# Editing a helical minibinder against a DUF4160 protein

The starting design was an 82-residue minibinder that laid two helices against a DUF4160 domain-containing protein from Pseudomonadota.

Target sequence: MLEPLEPKAGQPIPVGEDQSVDAAPFRVVMPTISMFYGIIVALMYEDNDRHHLPHFHVRYQDFKASIAIEDGRVLAGKFPPKQLKLVQAWVELHREDLFADWTLALNGEEPFRIAPLQ

Starting binder: NKMTKEELIEELKDLEQTLKDAIKSLAELKKEVDKAEEEIKKGEEGAERRYVYYKGEYLFTQEIYESNAKIYNRDLAEYKAQ

Co-folded model of the target and the binder:
């Protein structure tokens, strides 16, 4: 992949034309824990030697973001406002399950699937 | 419907900040990935799990950067067309 470039106002940013991929010594796994309204929710296995903010990853079309479990705020990336509201409502309903999944990931265990937003 | 020129300016500013934050995160995550790689060479306990975590976050953050850069370019082209 191209090294990321800082944006400059009014100038296009090169994407996707020249890519290089470094060989990875270990497979990275990010299990899907829920899916609703075109939103894919995944949770990364956690490093139990460090204190990281509990979070999960969301994807919708070209949008990707990291979301805090505690309050549903966007930690990184951008998500369309409607879909973000859906994710945040889902977090309110399932916060305890999300923390349970985070705890499983801390222990290297597979997180369980959580009911989609209905 | 299409965003106004004023709305596009605000969106572009927000995207610029998101891209800057992603670049900072990528640099920090790269340092952690490199550290974990050295720890693996030394045989340190838990180094593989640290590598998997930081590499995973690094790759996802690259996806964030690339997706927001594409959106930035689309919005910039629309802004210039108005």

All structures, and the effect of every edit, were inferred from computational predictions rather than measured.

Helix 2 made most of the contacts. It ran from the target loops around F26 and D47, across the strands bearing H57 and K64, to the loop from G10 to V15. Helix 1 lay alongside, touching target P7 and forming salt bridges to target K78. Each candidate was made from the running best, and only an edit that improved on it was carried forward.

## 1. R50->Y

Binder R50, early in helix 2, rested against target D47. Changing it to tyrosine was predicted to be severely damaging, and the edit was dropped. The candidate could not be placed reliably on the target. A rigid, neutral ring may have been a poor fit beside this polar loop.

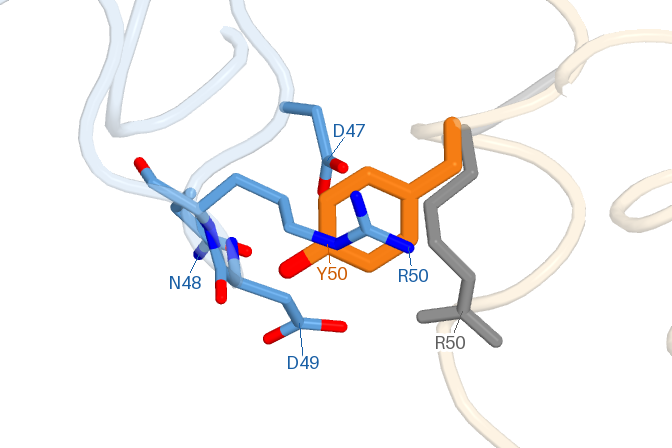
R50->Y overlaid on the earlier pose near target D47, N48, D49 and R50, with the old side chain gray, the new one orange and target residues blue. In every panel, a dashed line is a polar contact in that particular model; only those that persist from model to model count as bonds in the text.

## 2. Y53->E

Glutamate replaced binder Y53, whose ring lay against target E46, D47, H52 and H55. The modelled interface deteriorated sharply, leaving no dependable pose. The edit removed a broad aromatic surface and brought negative charge toward acidic residues, and both probably mattered.

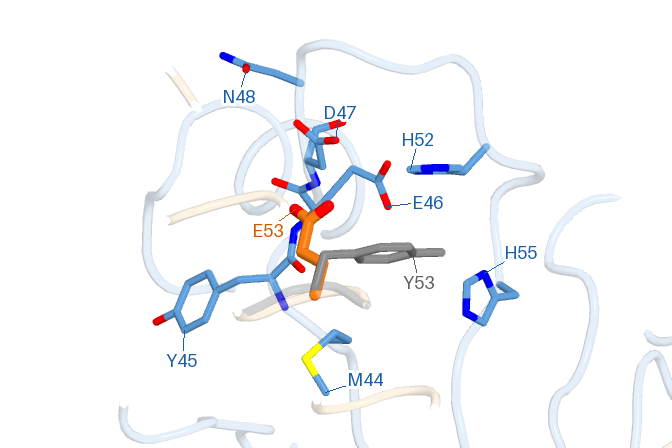
Y53->E overlaid on the earlier pose, with target E46, D47, H52 and H55.

## 3. L76->W

Near the end of helix 2, binder L76 touched target G10, Q11 and P12. Tryptophan here was predicted to be tolerated without real gain, so leucine stayed. The indole met target P4 and E6 instead, while binder Y51 picked up target A24 and binder Y72 reached target P7. One set of contacts had apparently been traded for another of similar worth.

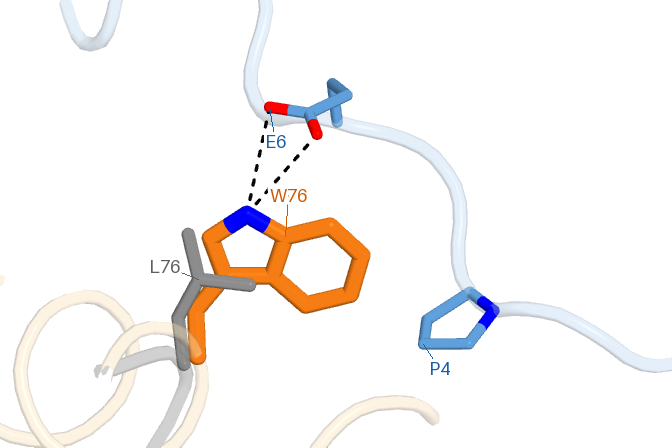
L76->W beside target P4 and E6, with the old binder overlaid on the new pose.

## 4. K80->L

Binder K80, which hydrogen-bonded to the backbone of target G10, became leucine. This was expected to reduce affinity greatly, and no convincing bound arrangement emerged. A leucine side chain cannot donate a hydrogen bond, so the end of helix 2 may have lost a polar tether.

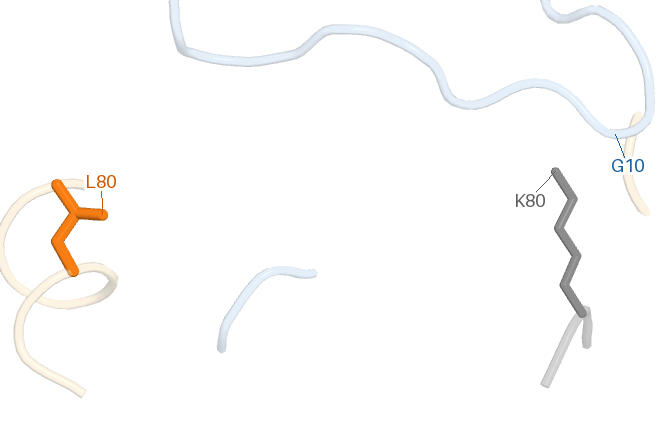
K80->L overlaid on the earlier pose beside target G10.

## 5. Y53->N

Asparagine took the place of binder Y53 among target E46, D47, H52 and H55. The edit was predicted to be damaging, and the starting design remained the running best. The binder's placement was again uncertain. Since a neutral amide also fell short, though by less than glutamate, losing the ring seemed costly even without added charge.

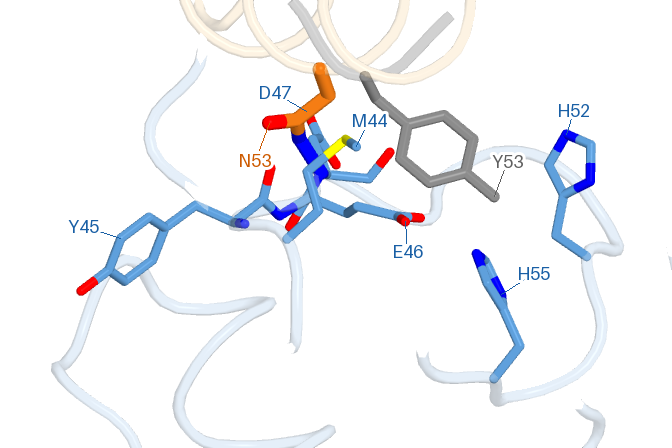
Y53->N among target M44, Y45, E46, D47, H52 and H55.

## 6. F60->W

In the middle of helix 2, binder F60 sat against target M30, H57, R59, K64 and A65. With tryptophan in its place the modelled interface improved, and this candidate became the running best.

W60 kept those neighbours and added a hydrogen bond to target S66, while binder E63 gained a salt bridge with target K64. The indole probably suited this site because it preserved aromatic packing over the strands and supplied an NH donor that phenylalanine lacks.

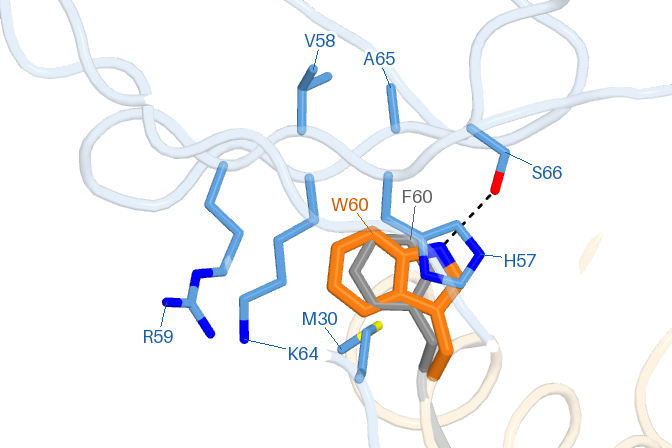
F60->W with target M30, H57, R59, K64, A65 and S66.

## 7. R74->F

In the new running best, binder R74 only grazed target D62 and F63. Substituting phenylalanine was expected to reduce affinity, and the edit was set aside.

The ring found no lasting partner. Far along the helix, binder R49 exchanged its backbone hydrogen bonds to target E46 and L106 for a salt bridge with target D47, which binder R50 no longer touched. R74 had paired with target D62 in the starting design, so its charge may have helped even at longer range.

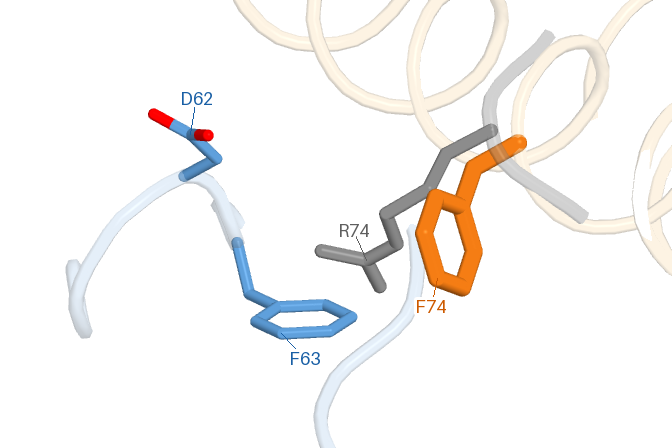
R74->F near target D62 and F63.

## 8. Y53->D

Binder Y53, now lying against target E46 and H52, was changed to aspartate. The modelled interface deteriorated. D53 touched only target E46, and hydrogen bonds from binder Y54 to target H52 and from binder E57 to target H57 disappeared. All three smaller polar replacements had fared worse, suggesting that the ring helped seat this stretch against the target's histidines.

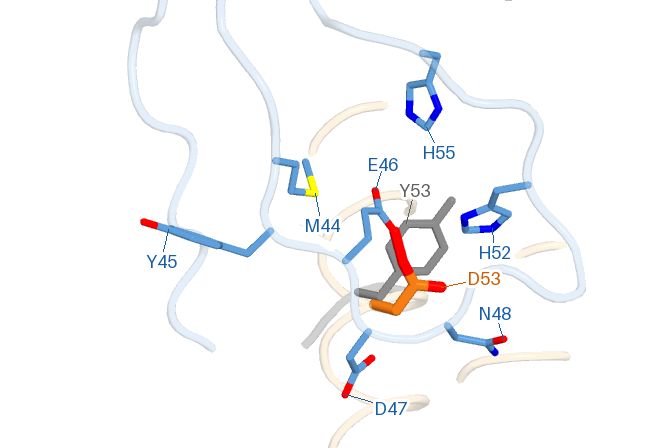
Y53->D with target E46, D47, N48, H52 and H55.

## 9. R50->D

Binder R50 touched target D47 and formed a salt bridge with target D49, but also lay near the target's own positively charged R50. Reversing its charge with aspartate left predicted affinity about the same, and arginine was retained.

D50 hydrogen-bonded to target N48. Binder R49 also came against N48, while it and binder Y53 lost contacts with target E46. A loop carrying both charges could plausibly accept either sign, which suggested that tyrosine's earlier trouble was not simply the loss of positive charge.

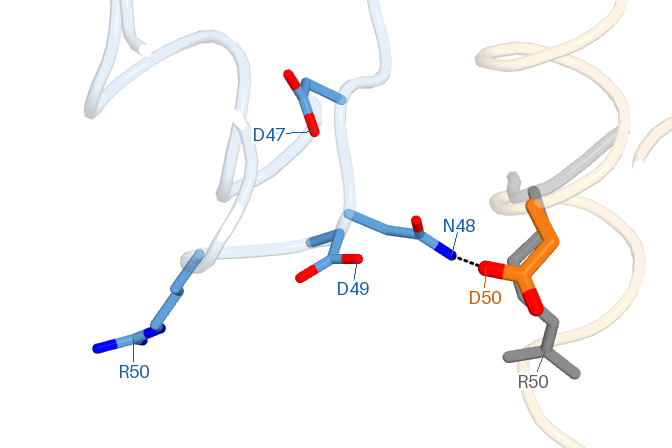
Binder R50->D beside target D47, N48, D49 and R50.

## 10. I71->Y

Tyrosine was substituted for binder I71, which leaned on target D62 and F63 from helix 2. A large loss of affinity was predicted. With no trustworthy pose the cause remained uncertain, but the longer ring may have crowded a spot that suited a compact hydrophobic side chain.

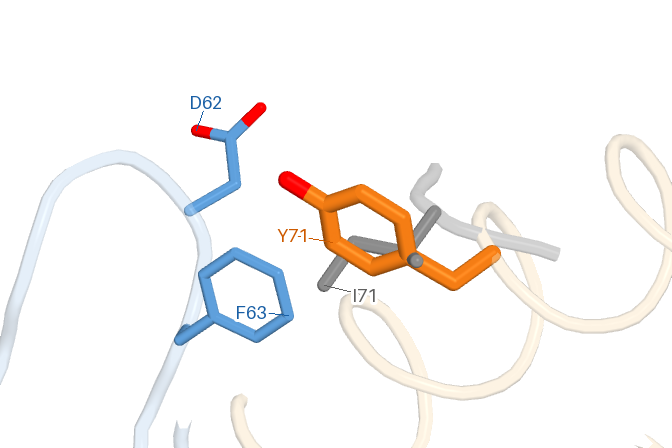
I71->Y beside target D62 and F63.

## 11. R74->H

Binder R74, at the fringe of target D62 and F63, was changed to histidine. This was predicted to be damaging. Like phenylalanine, histidine made no persistent contact with the target. Being shorter and mostly neutral, it probably could not reproduce arginine's attraction to target D62.

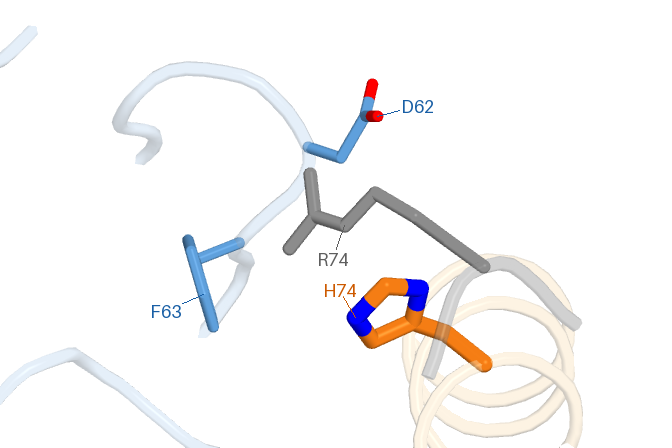
R74->H near target D62 and F63.

## 12. R49->H

Near the start of helix 2, binder R49 hydrogen-bonded to target N48 and to the backbone of target E46 and L106. When it became histidine, the modelled interface deteriorated.

H49 bonded only to target E46, and binder R50 lost touch with target D47. New contacts from binder I23, Y53 and Y54 to target L5, M44 and D49, respectively, did not compensate. Histidine likely lacked the reach to link separate parts of the target.

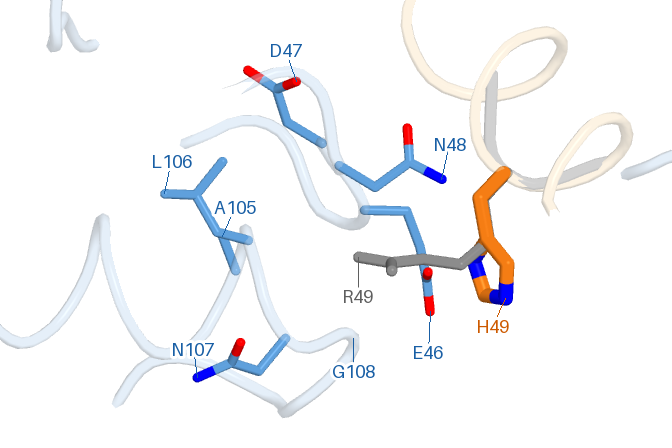
R49->H with target E46, D47, N48 and L106.

## 13. R49->M

Methionine next replaced binder R49, the hydrogen-bonding partner of target E46, N48 and L106. The edit was expected to reduce affinity sharply, and the binder had no well-defined position. Methionine is long and flexible but has neither arginine's charge nor its donors, so length alone appeared insufficient.

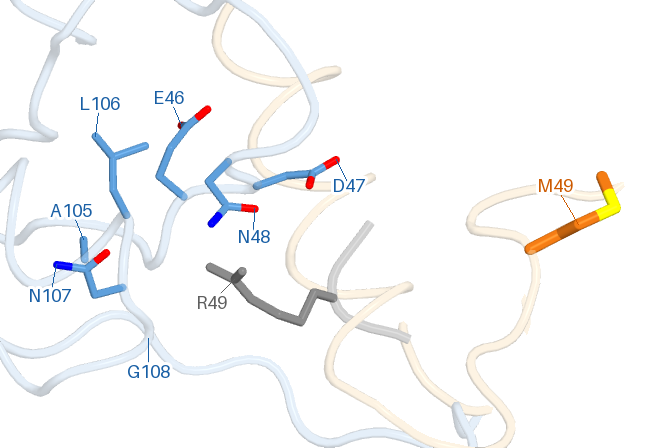
R49->M overlaid on the earlier pose, with target E46, D47, N48 and L106.

## 14. E32->W

On helix 1, binder E32 just brushed target R50. Tryptophan at this position was predicted to be damaging. It made no stable contact, and binder Y54 lost its hydrogen bond to target H52. A weak attraction to target R50 may have been lost too, but the local contacts did not clearly explain the result.

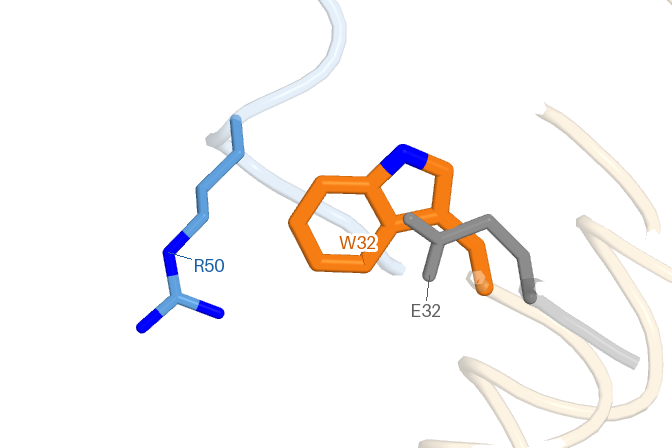
E32->W near target R50.

## 15. E63->R

Binder E63, a turn beyond W60, lay against target K64 and formed a salt bridge with it. With arginine here, the modelled interface deteriorated badly and no credible pose remained. The reversal probably turned attraction into repulsion beside target K64 and R59. The running best still carried only F60->W.

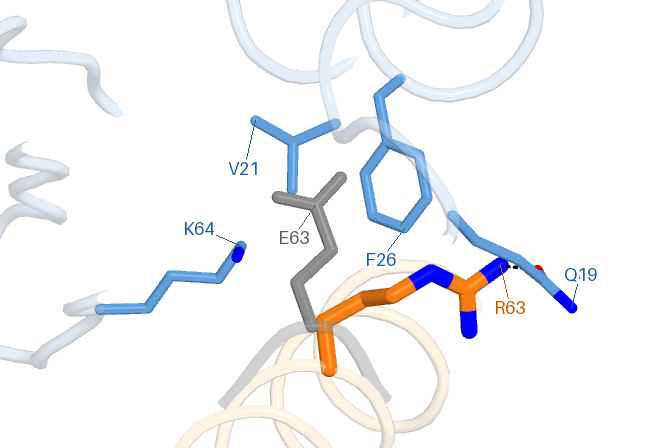
E63->R with target Q19, V21, F26 and K64.

## 16. N68->L

Binder N68, on helix 2, made only glancing contact with target G77 and K78. Changing it to leucine was expected to enhance affinity, and the edit joined W60 in the running best.

L68 settled against target G77, although distant binder R49 lost its hydrogen bond to the backbone of target E46. Glycine leaves its backbone accessible, and leucine may have covered that surface without the cost of burying an unpaired amide.

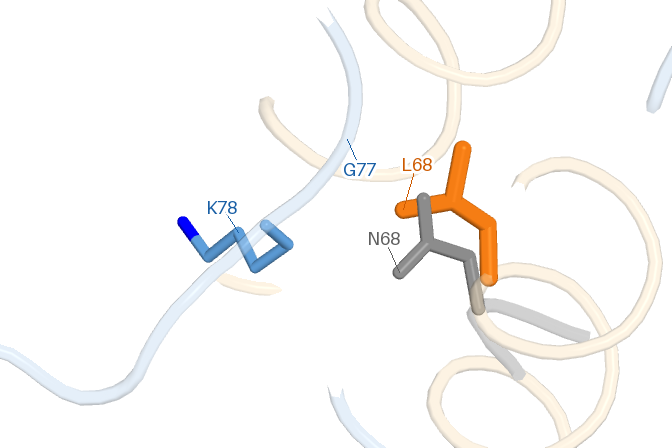
N68->L beside target G77 and K78.

## 17. L19->Y

Binder L19, which touched target P7 from helix 1, became tyrosine. This was predicted to be advantageous and was carried forward with W60 and L68.

Y19 lay against target I13 instead. Binder Y51 gained contact with target A24, while binder Q62 lost target M1. The longer aromatic side chain probably extended the hydrophobic packing around target I13, which helix 2 had contacted in the starting design.

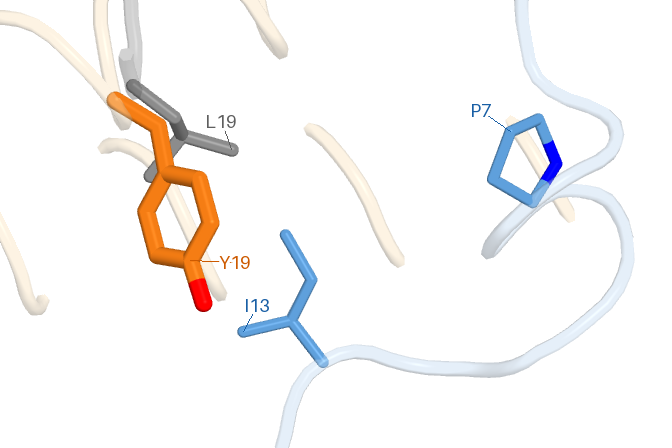
L19->Y with target P7 and I13.

## 18. R49->E

Binder R49, by now resting against target D47, was changed to glutamate. Predicted affinity fell steeply, and the edit was discarded.

E49 touched target N48. Binder E16 and Y72 gained contacts with target A9 and G10, but binder Y51 and K55 lost target A24 and V28, and binder E63 lost its salt bridge with target R59. Repulsion from the acidic loop may have shifted the binder along much of the interface.

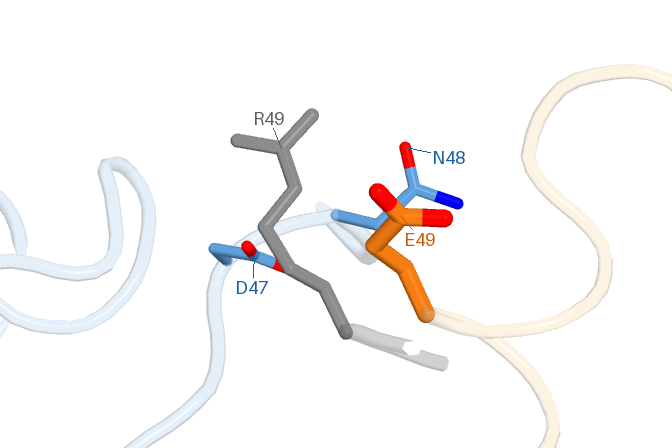
R49->E beside target D47 and N48.

## What the predictions favored

The best design combined F60->W, N68->L and L19->Y. Its interface was confidently modelled and predicted to be far better than that of the starting design.

Final binder: NKMTKEELIEELKDLEQTYKDAIKSLAELKKEVDKAEEEIKKGEEGAERRYVYYKGEYLWTQEIYESLAKIYNRDLAEYKAQ

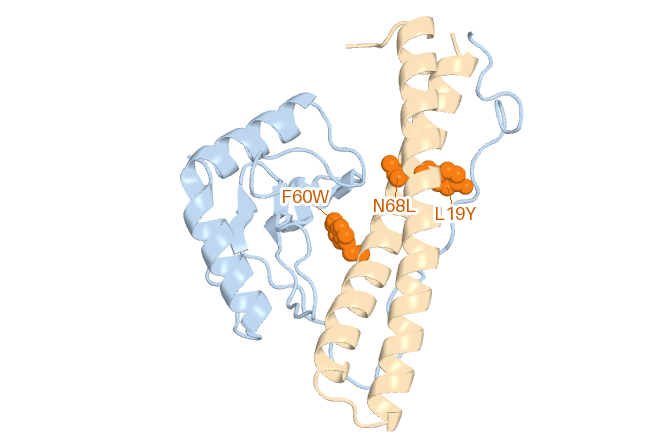
The final complex, with the target pale blue, the binder pale orange and the edited side chains Y19, W60 and L68 as orange spheres.

The predictions favored a long helix with a central aromatic group over the target's strands, where binder W60 combined packing with a hydrogen bond to target S66. They also preferred leucine at binder position 68 against target G77, and tyrosine at 19 reaching target I13. Binder Y53 did better than smaller polar residues beside target H52, and compact I71 did better than tyrosine beside target F63.

Around that packing, the preferred binder had arginine at 49 by the acidic loop, glutamate at 63 facing target R59 and K64, arginine at 74 near target D62, and lysine at 80 donating to the backbone of target G10. Binder E11 and D14 paired with target K78, and binder E57 with target H55 and H57, though no edit tested them. Binder positions 50 and 76 allowed some latitude, accepting aspartate and tryptophan respectively.

The changes to avoid, by these predictions, were reversing the charge at binder position 49 or 63, removing the ring at 53, giving up the long basic side chains at 49, 74 or 80, and adding aromatic bulk at 32, 50 or 71.